The binding site on the immunity protein Imm1, from Intrasporangiaceae, poses a problem of mixed chemistry. Its strands expose methionine, valine, leucine and tyrosine, while the surrounding loops are rich in acidic residues. A binder has to cover a greasy surface while accommodating a polar, negatively charged rim.

Target sequence: MGETWSMLDDERTLDGTEAAALVSAHVDGGRLTTYFQSDRGRLLTVVSNGVRAMVVLMDGAGDAGEHAVSPGAAGSSDGYVLENGQVDTYEDSDTIPLADAVAAVRSIIDDGGPPSGASWSVDR

Starting binder: MTEEHYKEAAELYDKVSDENPGFTDEETIEKASEEFKKIVPDVDEKELIAFLSAYSWLKKRNQ

Computed backbone of the complex, before any changes:
């Protein structure tokens, strides 16, 4: 009976498998952002361009948090659409492949943190 | 909040940030929240603050 998670706009509690499926379904349907919040106030944000994702984990409102990284990746990718309609470009080193983002969501929600061996930058 | 509400909250955040370059991230979030509540008075404040916090983070990444 640990930490419980839901989408920001839905009170229904999700396990990691359900949350991961929602991220995939959103991206497949053209909804590139997905937000989760836990009962402890943690925030999990996924912004995708369809092939990669920015994945941010914050301990609460205002926390600089941490984000998933791909060490050694060079270059940048565009197509990340924010809620204001702005199309962002992120360095590939600051994002991860979408499949890895889906796995990270599952792990954070089911296990409390990213998978073993995942690389994250602490931004606090 | 609906998809359109998230867009409106993001736009208010941007406006407050532009109008108040000396604000901390927290001050910008708080002010944007106050302005959004004038439009949608019954919004879930916990949801609104969480969204604005996530949005603030993303905006800083791409400045």
């Amino acid at each position: 009976m640990g930490e419980t998670w839901s989408m920001l706009d839905d009170e229904r509690t999700l396990d990691g498998t359900e949350a991961a499926a929602l991220v995939s379904a959103h991206v497949d349907g053209g909804r590139l952002t997905t937000y989760f919040q836990s009962d402890r106030g943690r925030l999990l944000t996924v912004v995708s361009n369809g092939v990669r994702a920015m994945v941010v984990l914050m301990d609460g409102a205002g926390d600089a948090g941490e984000h998933a990284v791909s060490p050694g990746a060079a270059g940048s990718s565009d197509g990340y659409v924010l809620e204001n309609g702005q199309v962002d470009t992120y360095e590939d080193s600051d994002t991860i492949p979408l499949a890895d983002a889906v796995a990270a969501v599952r792990s954070i929600i089911d296990d409390g943190g990213p998978p073993s061996g995942a690389s994250w930058s602490v931004d606090r | 909040m609906t998809e359109e509400h998230y867009k409106e909250a993001a736009e208010l955040y941007d406006k407050v940030s532009d109008e108040n370059p000396g604000f901390t991230d927290e001050e910008t979030i708080e002010k944007a929240s106050e302005e959004f509540k004038k439009i949608v008075p019954d919004v879930d404040e916990k949801e609104l603050i969480a969204f604005l916090s996530a949005y603030s983070w993303l905006k800083k990444r791409n400045q």

The binder is a 63-residue minibinder whose third helix lies across the strands while its first reaches the rim. Every structure and binding outcome here is computed, with nothing measured. Each variant is compared with the parent sequence, the best design so far, and substitutions always refer to the binder.

## Variant 1: S53D

Binder S53 rests against target A61 and hydrogen-bonds to the backbone of target G62. S53D is predicted to improve binding and becomes the parent sequence. Aspartate keeps both interactions and also reaches target M58, so a slightly larger polar group may fit this loop edge more snugly.

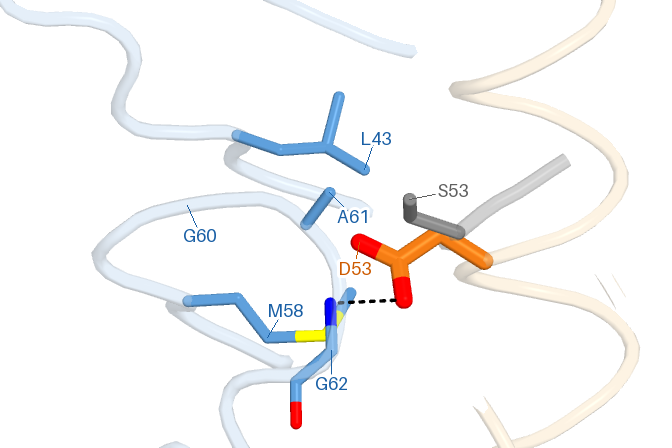
S53D near target M58, A61 and G62, with the old side chain gray, the new one orange and target residues blue. Only one of the repeated predictions is pictured each time, with dashes for its possible hydrogen bonds; the text counts only contacts that most of the models share.

## Variant 2: Y6R/K7Y/E47Y/W57I

Binder Y6 and K7 meet the target's E83–N84 loop, and E47 touches target L8 and D9. W57 spreads over target M54, V56, M58, A64 and H67. Predicted affinity falls sharply. R6 gains a salt bridge to target E83 but approaches positively charged target R31, while I57 loses target M54, H67 and a backbone hydrogen bond to A64. Either change could contribute.

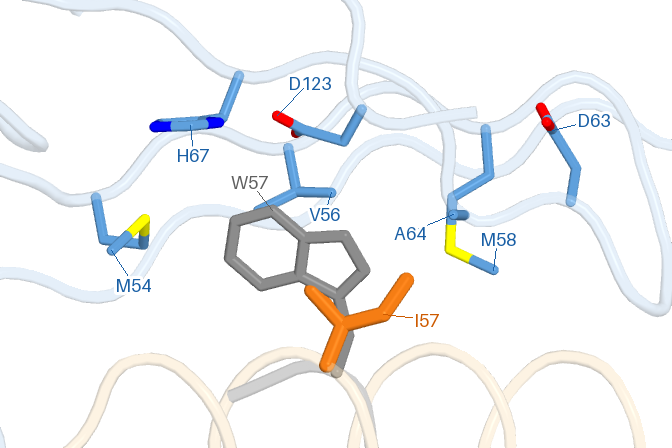
W57I beside target M54, V56, M58, A64 and H67.

## Variant 3: A54F

Binder A54 touches only target Y35. With phenylalanine here, the design is expected to be a much weaker binder. The ring reaches target T45, V47, M54, V56 and L82, but binder R61 loses its packing on target M54 and Y90. Binder W57 and L58 already occupy part of this patch, so crowding is a plausible cause.

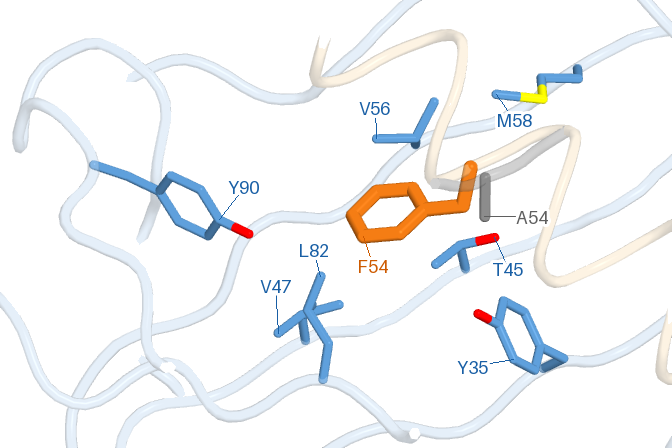
A54F among target Y35, T45, V47, V56 and L82.

## Variant 4: W57G/R61F

Binder W57 covers the patch around target V56, while R61 lies on target M54 and Y90 and forms a salt bridge with D123. The pair of substitutions is predicted to be tolerated, and the parent sequence stays. G57 makes no lasting contact, but F61 meets target M54, H67, Y90 and D94, perhaps compensating for the missing tryptophan.

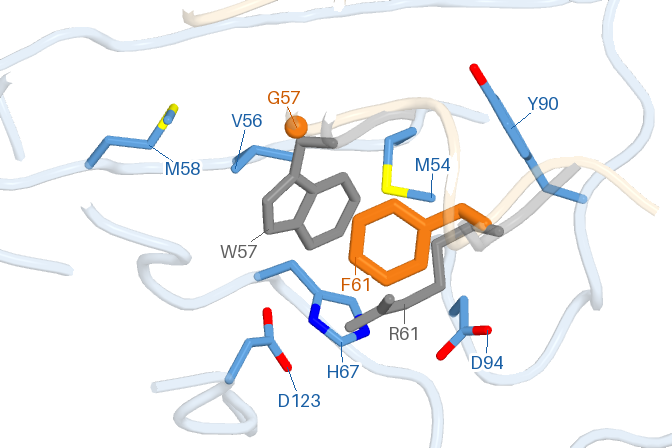
W57G and R61F near target M54, V56, H67, Y90 and D94.

## Variant 5: Y6M/E47A/Y55F/L58Y

Binder Y6 and E47 sit at the rim, by target E83 and D9 respectively. Y55 and L58 both touch target L82, and L58 also meets target M54. This variant is predicted to bind worse. Y58 hydrogen-bonds to target T45 and the M54 backbone, yet the binder's tail loses its hydrogen bonds to target T89, and R61 its salt bridge. The larger ring may displace the helix end, although the substitutions cannot be separated.

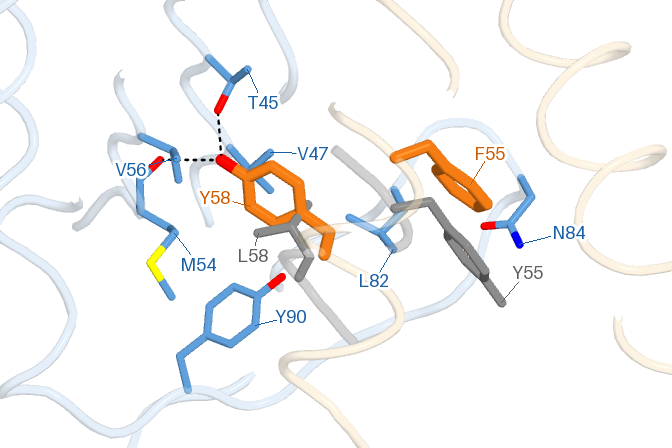
L58Y and Y55F near target T45, V47, M54, L82 and N84.

## Variant 6: D44H/A50Y/W57Y/Q63L

Binder D44 has no stable contact, A50 touches target L8 and L43, W57 covers the central patch, and Q63 lies along target T89 and Y90. The combination is predicted to impair binding. Y50 adds target Q37 and L63 adds E91. Y57 hydrogen-bonds to target H67 and D123 but leaves M54 and M58, possibly a poor exchange of nonpolar packing for polar contacts.

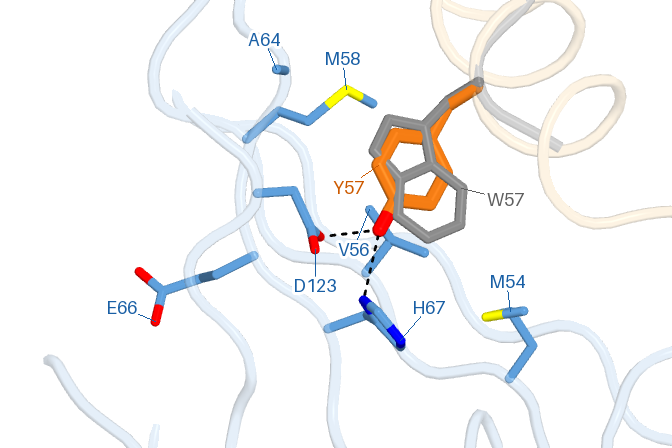
W57Y beside target M54, V56, M58, H67 and D123.

## Variant 7: K7R/E47D/D53E/L58K

Binder K7 touches target N84, E47 sits near target D9, D53 meets target M58 and A61, and L58 rests on target M54 and L82. These substitutions are predicted to be severely damaging. E53 loses target M58. K58 forms a salt bridge with target E83 but lies against nonpolar V47 and L82, where stripping water from a charge is probably costly.

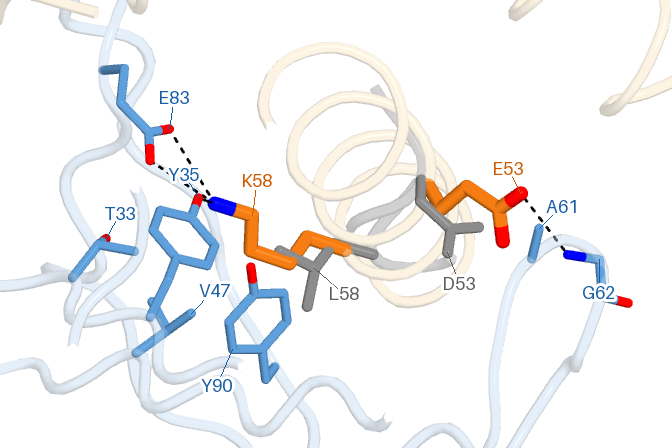
L58K and D53E near target Y35, V47, A61, G62 and E83.

## Variant 8: E3M/A10P/I49M/Q63F

Binder E3 and A10 touch target N84, I49 grazes target A61, and Q63 pairs its backbone with target T89. Predicted affinity falls. F63 keeps that pairing, while M3 shifts to target D9 and E83, and P10 only brushes N84. Proline lacks the backbone NH that a helix uses, making it a reasonable but unproven suspect.

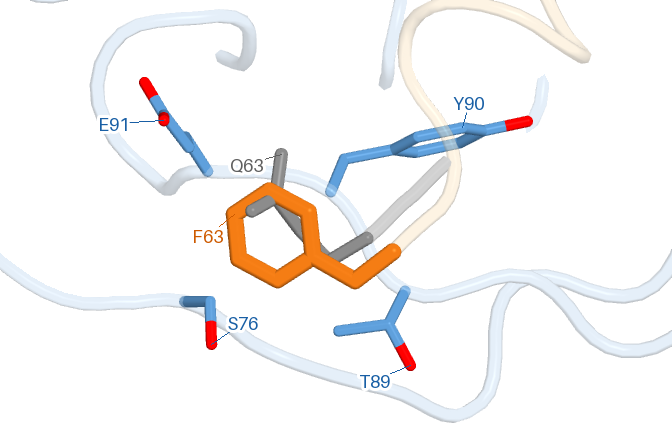
Q63F beside target S76, T89, Y90 and E91.

## Variant 9: K60R

Binder K60 has no persistent contact with the target. K60R leaves predicted binding essentially unchanged and is not kept. Arginine also finds no partner, as might be expected of a like-for-like swap away from the target.

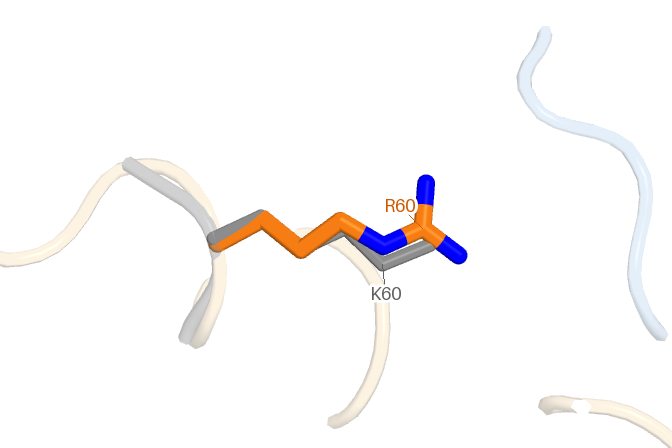
K60R, with no target residue close enough to draw.

## Variant 10: R61I

Binder R61 lies on target M54 and Y90 and pairs with D123. R61I is expected to give a weaker binder. Isoleucine keeps the packing and adds target D94, but the salt bridge disappears and binder Q63 detaches from target T89 and Y90. Since variant 4 managed without that bridge, the branched shape and disturbed tail may matter more than charge.

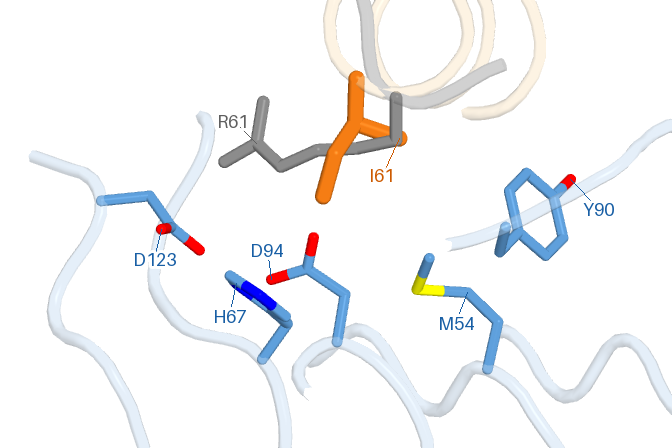
R61I among target M54, Y90, D94 and D123.

## Variant 11: I29V/A54F

Binder I29, in the second helix, makes no steady contact, and A54 touches target Y35. Together these substitutions are predicted to bind far worse. V29 stays clear of the target, while F54 meets target T45, V47, V56 and L82. Binder R61 again loses its packing, suggesting the same crowding as in variant 3.

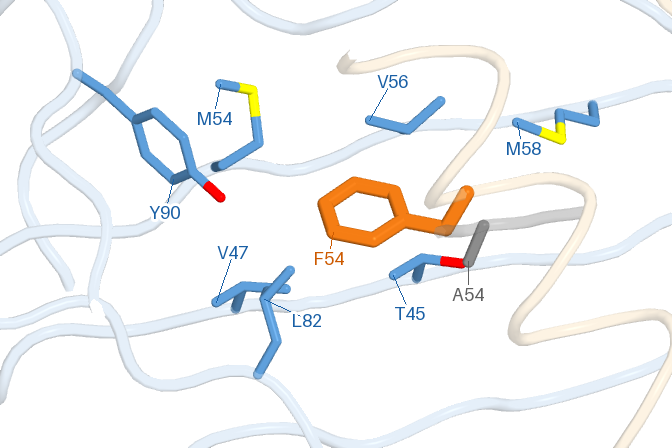
A54F near target T45, V47, V56 and L82.

## Variant 12: D53V

Binder D53 touches target M58 and A61 and hydrogen-bonds to the G62 backbone. Predicted affinity drops steeply with valine. It adds packing on target L43, but the hydrogen bond is lost, as is binder R61's salt bridge. This loop edge seems to prefer a polar side chain, and valine's branching may also sit poorly in the helix.

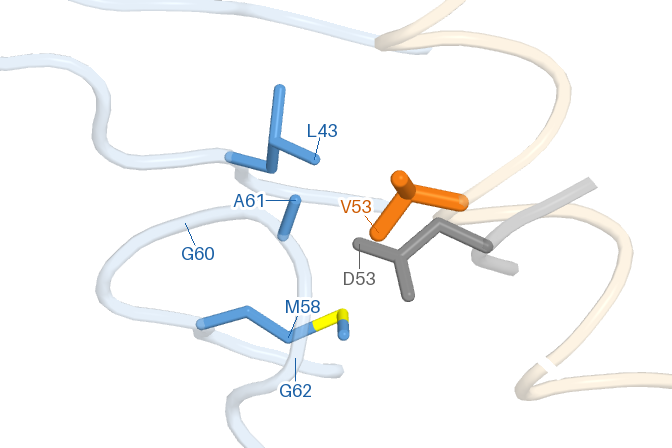
D53V beside target L43, M58, A61 and G62.

## Variant 13: E3Q/D53S/W57F/L58A

Binder E3 touches target N84, D53 meets the target's G62 loop, and W57 and L58 share the nonpolar patch. The set is predicted to be advantageous and becomes the parent sequence. Q3 keeps target N84, S53 touches target M58, F57 retains target M54, V56, M58 and H67, and A58 meets target Y90. Smaller side chains may let the helix settle, and shedding negative charge may suit the acidic rim, but no substitution can be credited alone.

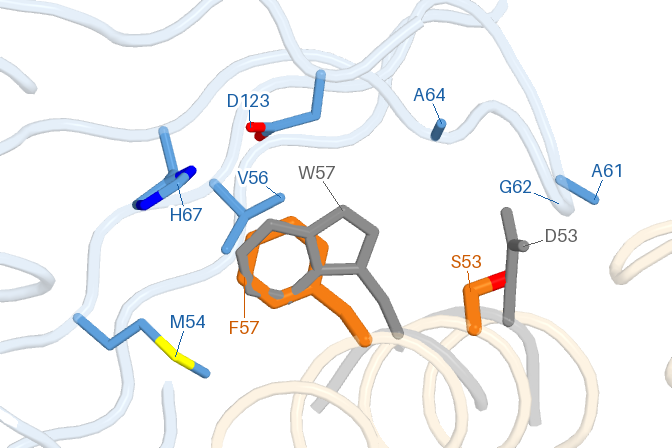
W57F and D53S near target M54, V56, A61, G62 and H67.

## Variant 14: R61L

Binder R61 now touches target Y90 and still pairs with D123. Leucine is predicted to be tolerated, with no clear gain, so arginine stays. L61 lies against target Y90 and D94, while binder F57 reaches target D123. Packing can apparently substitute for the salt bridge in this setting.

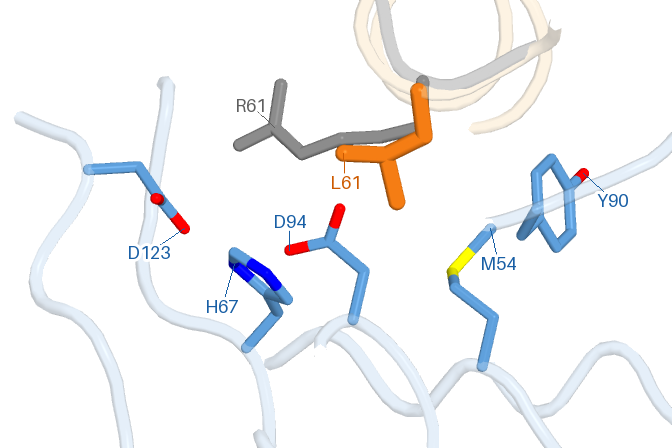
R61L near target Y90, D94 and D123.

## Variant 15: Q3P/D44N/R61N/Q63E

Binder Q3 touches target N84, D44 grazes target D9, R61 engages target Y90 and D123, and Q63 runs along target T89 to E91. The variant is predicted to impair binding greatly. P3 and N44 make no lasting contacts, N61 keeps only target Y90, and E63 puts a negative charge beside target E91. Lost contacts and repulsion probably add up.

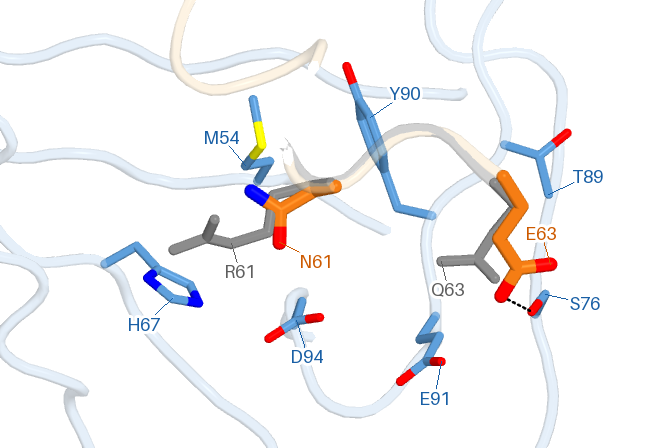
R61N and Q63E near target S76, T89, Y90 and E91.

## Variant 16: I29V/A54F

Binder I29 now brushes target G62, and A54 still touches target Y35. On this parent sequence, predicted affinity rises and both substitutions are kept. V29 settles against target G62, and F54 covers target T45, V47, M54, V56 and L82 while binder R61 keeps its packing. The same pair was predicted to be very damaging in variant 11. The likeliest difference is room left by the smaller F57 and A58, although positions 3 and 53 also changed.

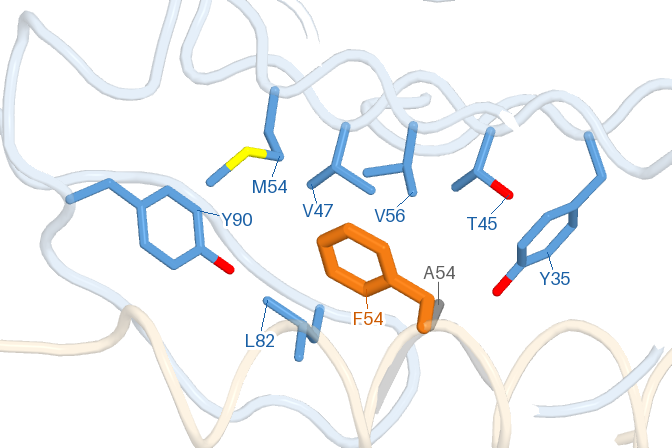
A54F among target T45, V47, M54, V56 and L82.

## What the target wants

Variant 16 is the best design overall. It carries E3Q/I29V/A54F/W57F/L58A and is predicted to bind far better than the starting binder, with a confidently modelled interface.

Final binder: MTQEHYKEAAELYDKVSDENPGFTDEETVEKASEEFKKIVPDVDEKELIAFLSFYSFAKKRNQ

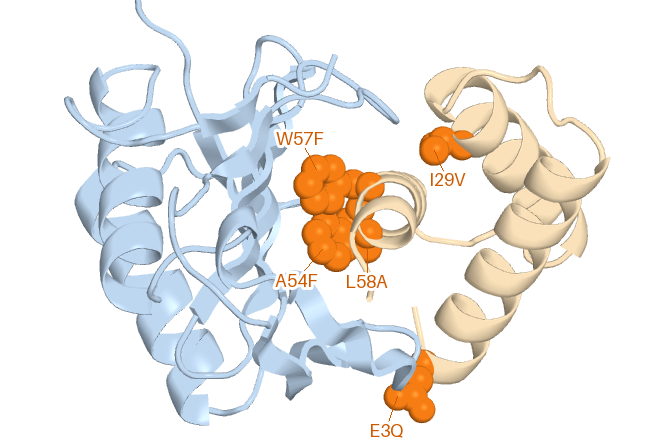
The final complex, with the target pale blue, the binder pale orange and side chains that differ from the start as orange spheres.

The predictions favor a nonpolar core whose side chains are sized together. Binder F54 covers target V47, V56 and L82, F57 lies on target M54, V56 and H67, and a small A58 appears to leave them room. Phenylalanine at 54 is disfavored alongside W57 and L58.

At the edges, the predictions favor serine or aspartate at binder position 53, beside the target's G62 backbone. Position 61 suits arginine, which packs on target Y90 and pairs with D123, though leucine is tolerated. Binder N62 and Q63 hydrogen-bond to target D88 and T89, while Y6 holds the target's E83–N84 loop.

Avoid valine at binder position 53 and isoleucine at 61. Evidence from combined substitutions also cautions against charge at 58, an acid at 63 and proline in the first helix. Above all, judge a large side chain by the space its neighbors leave, since extra contacts alone do not ensure better predicted binding.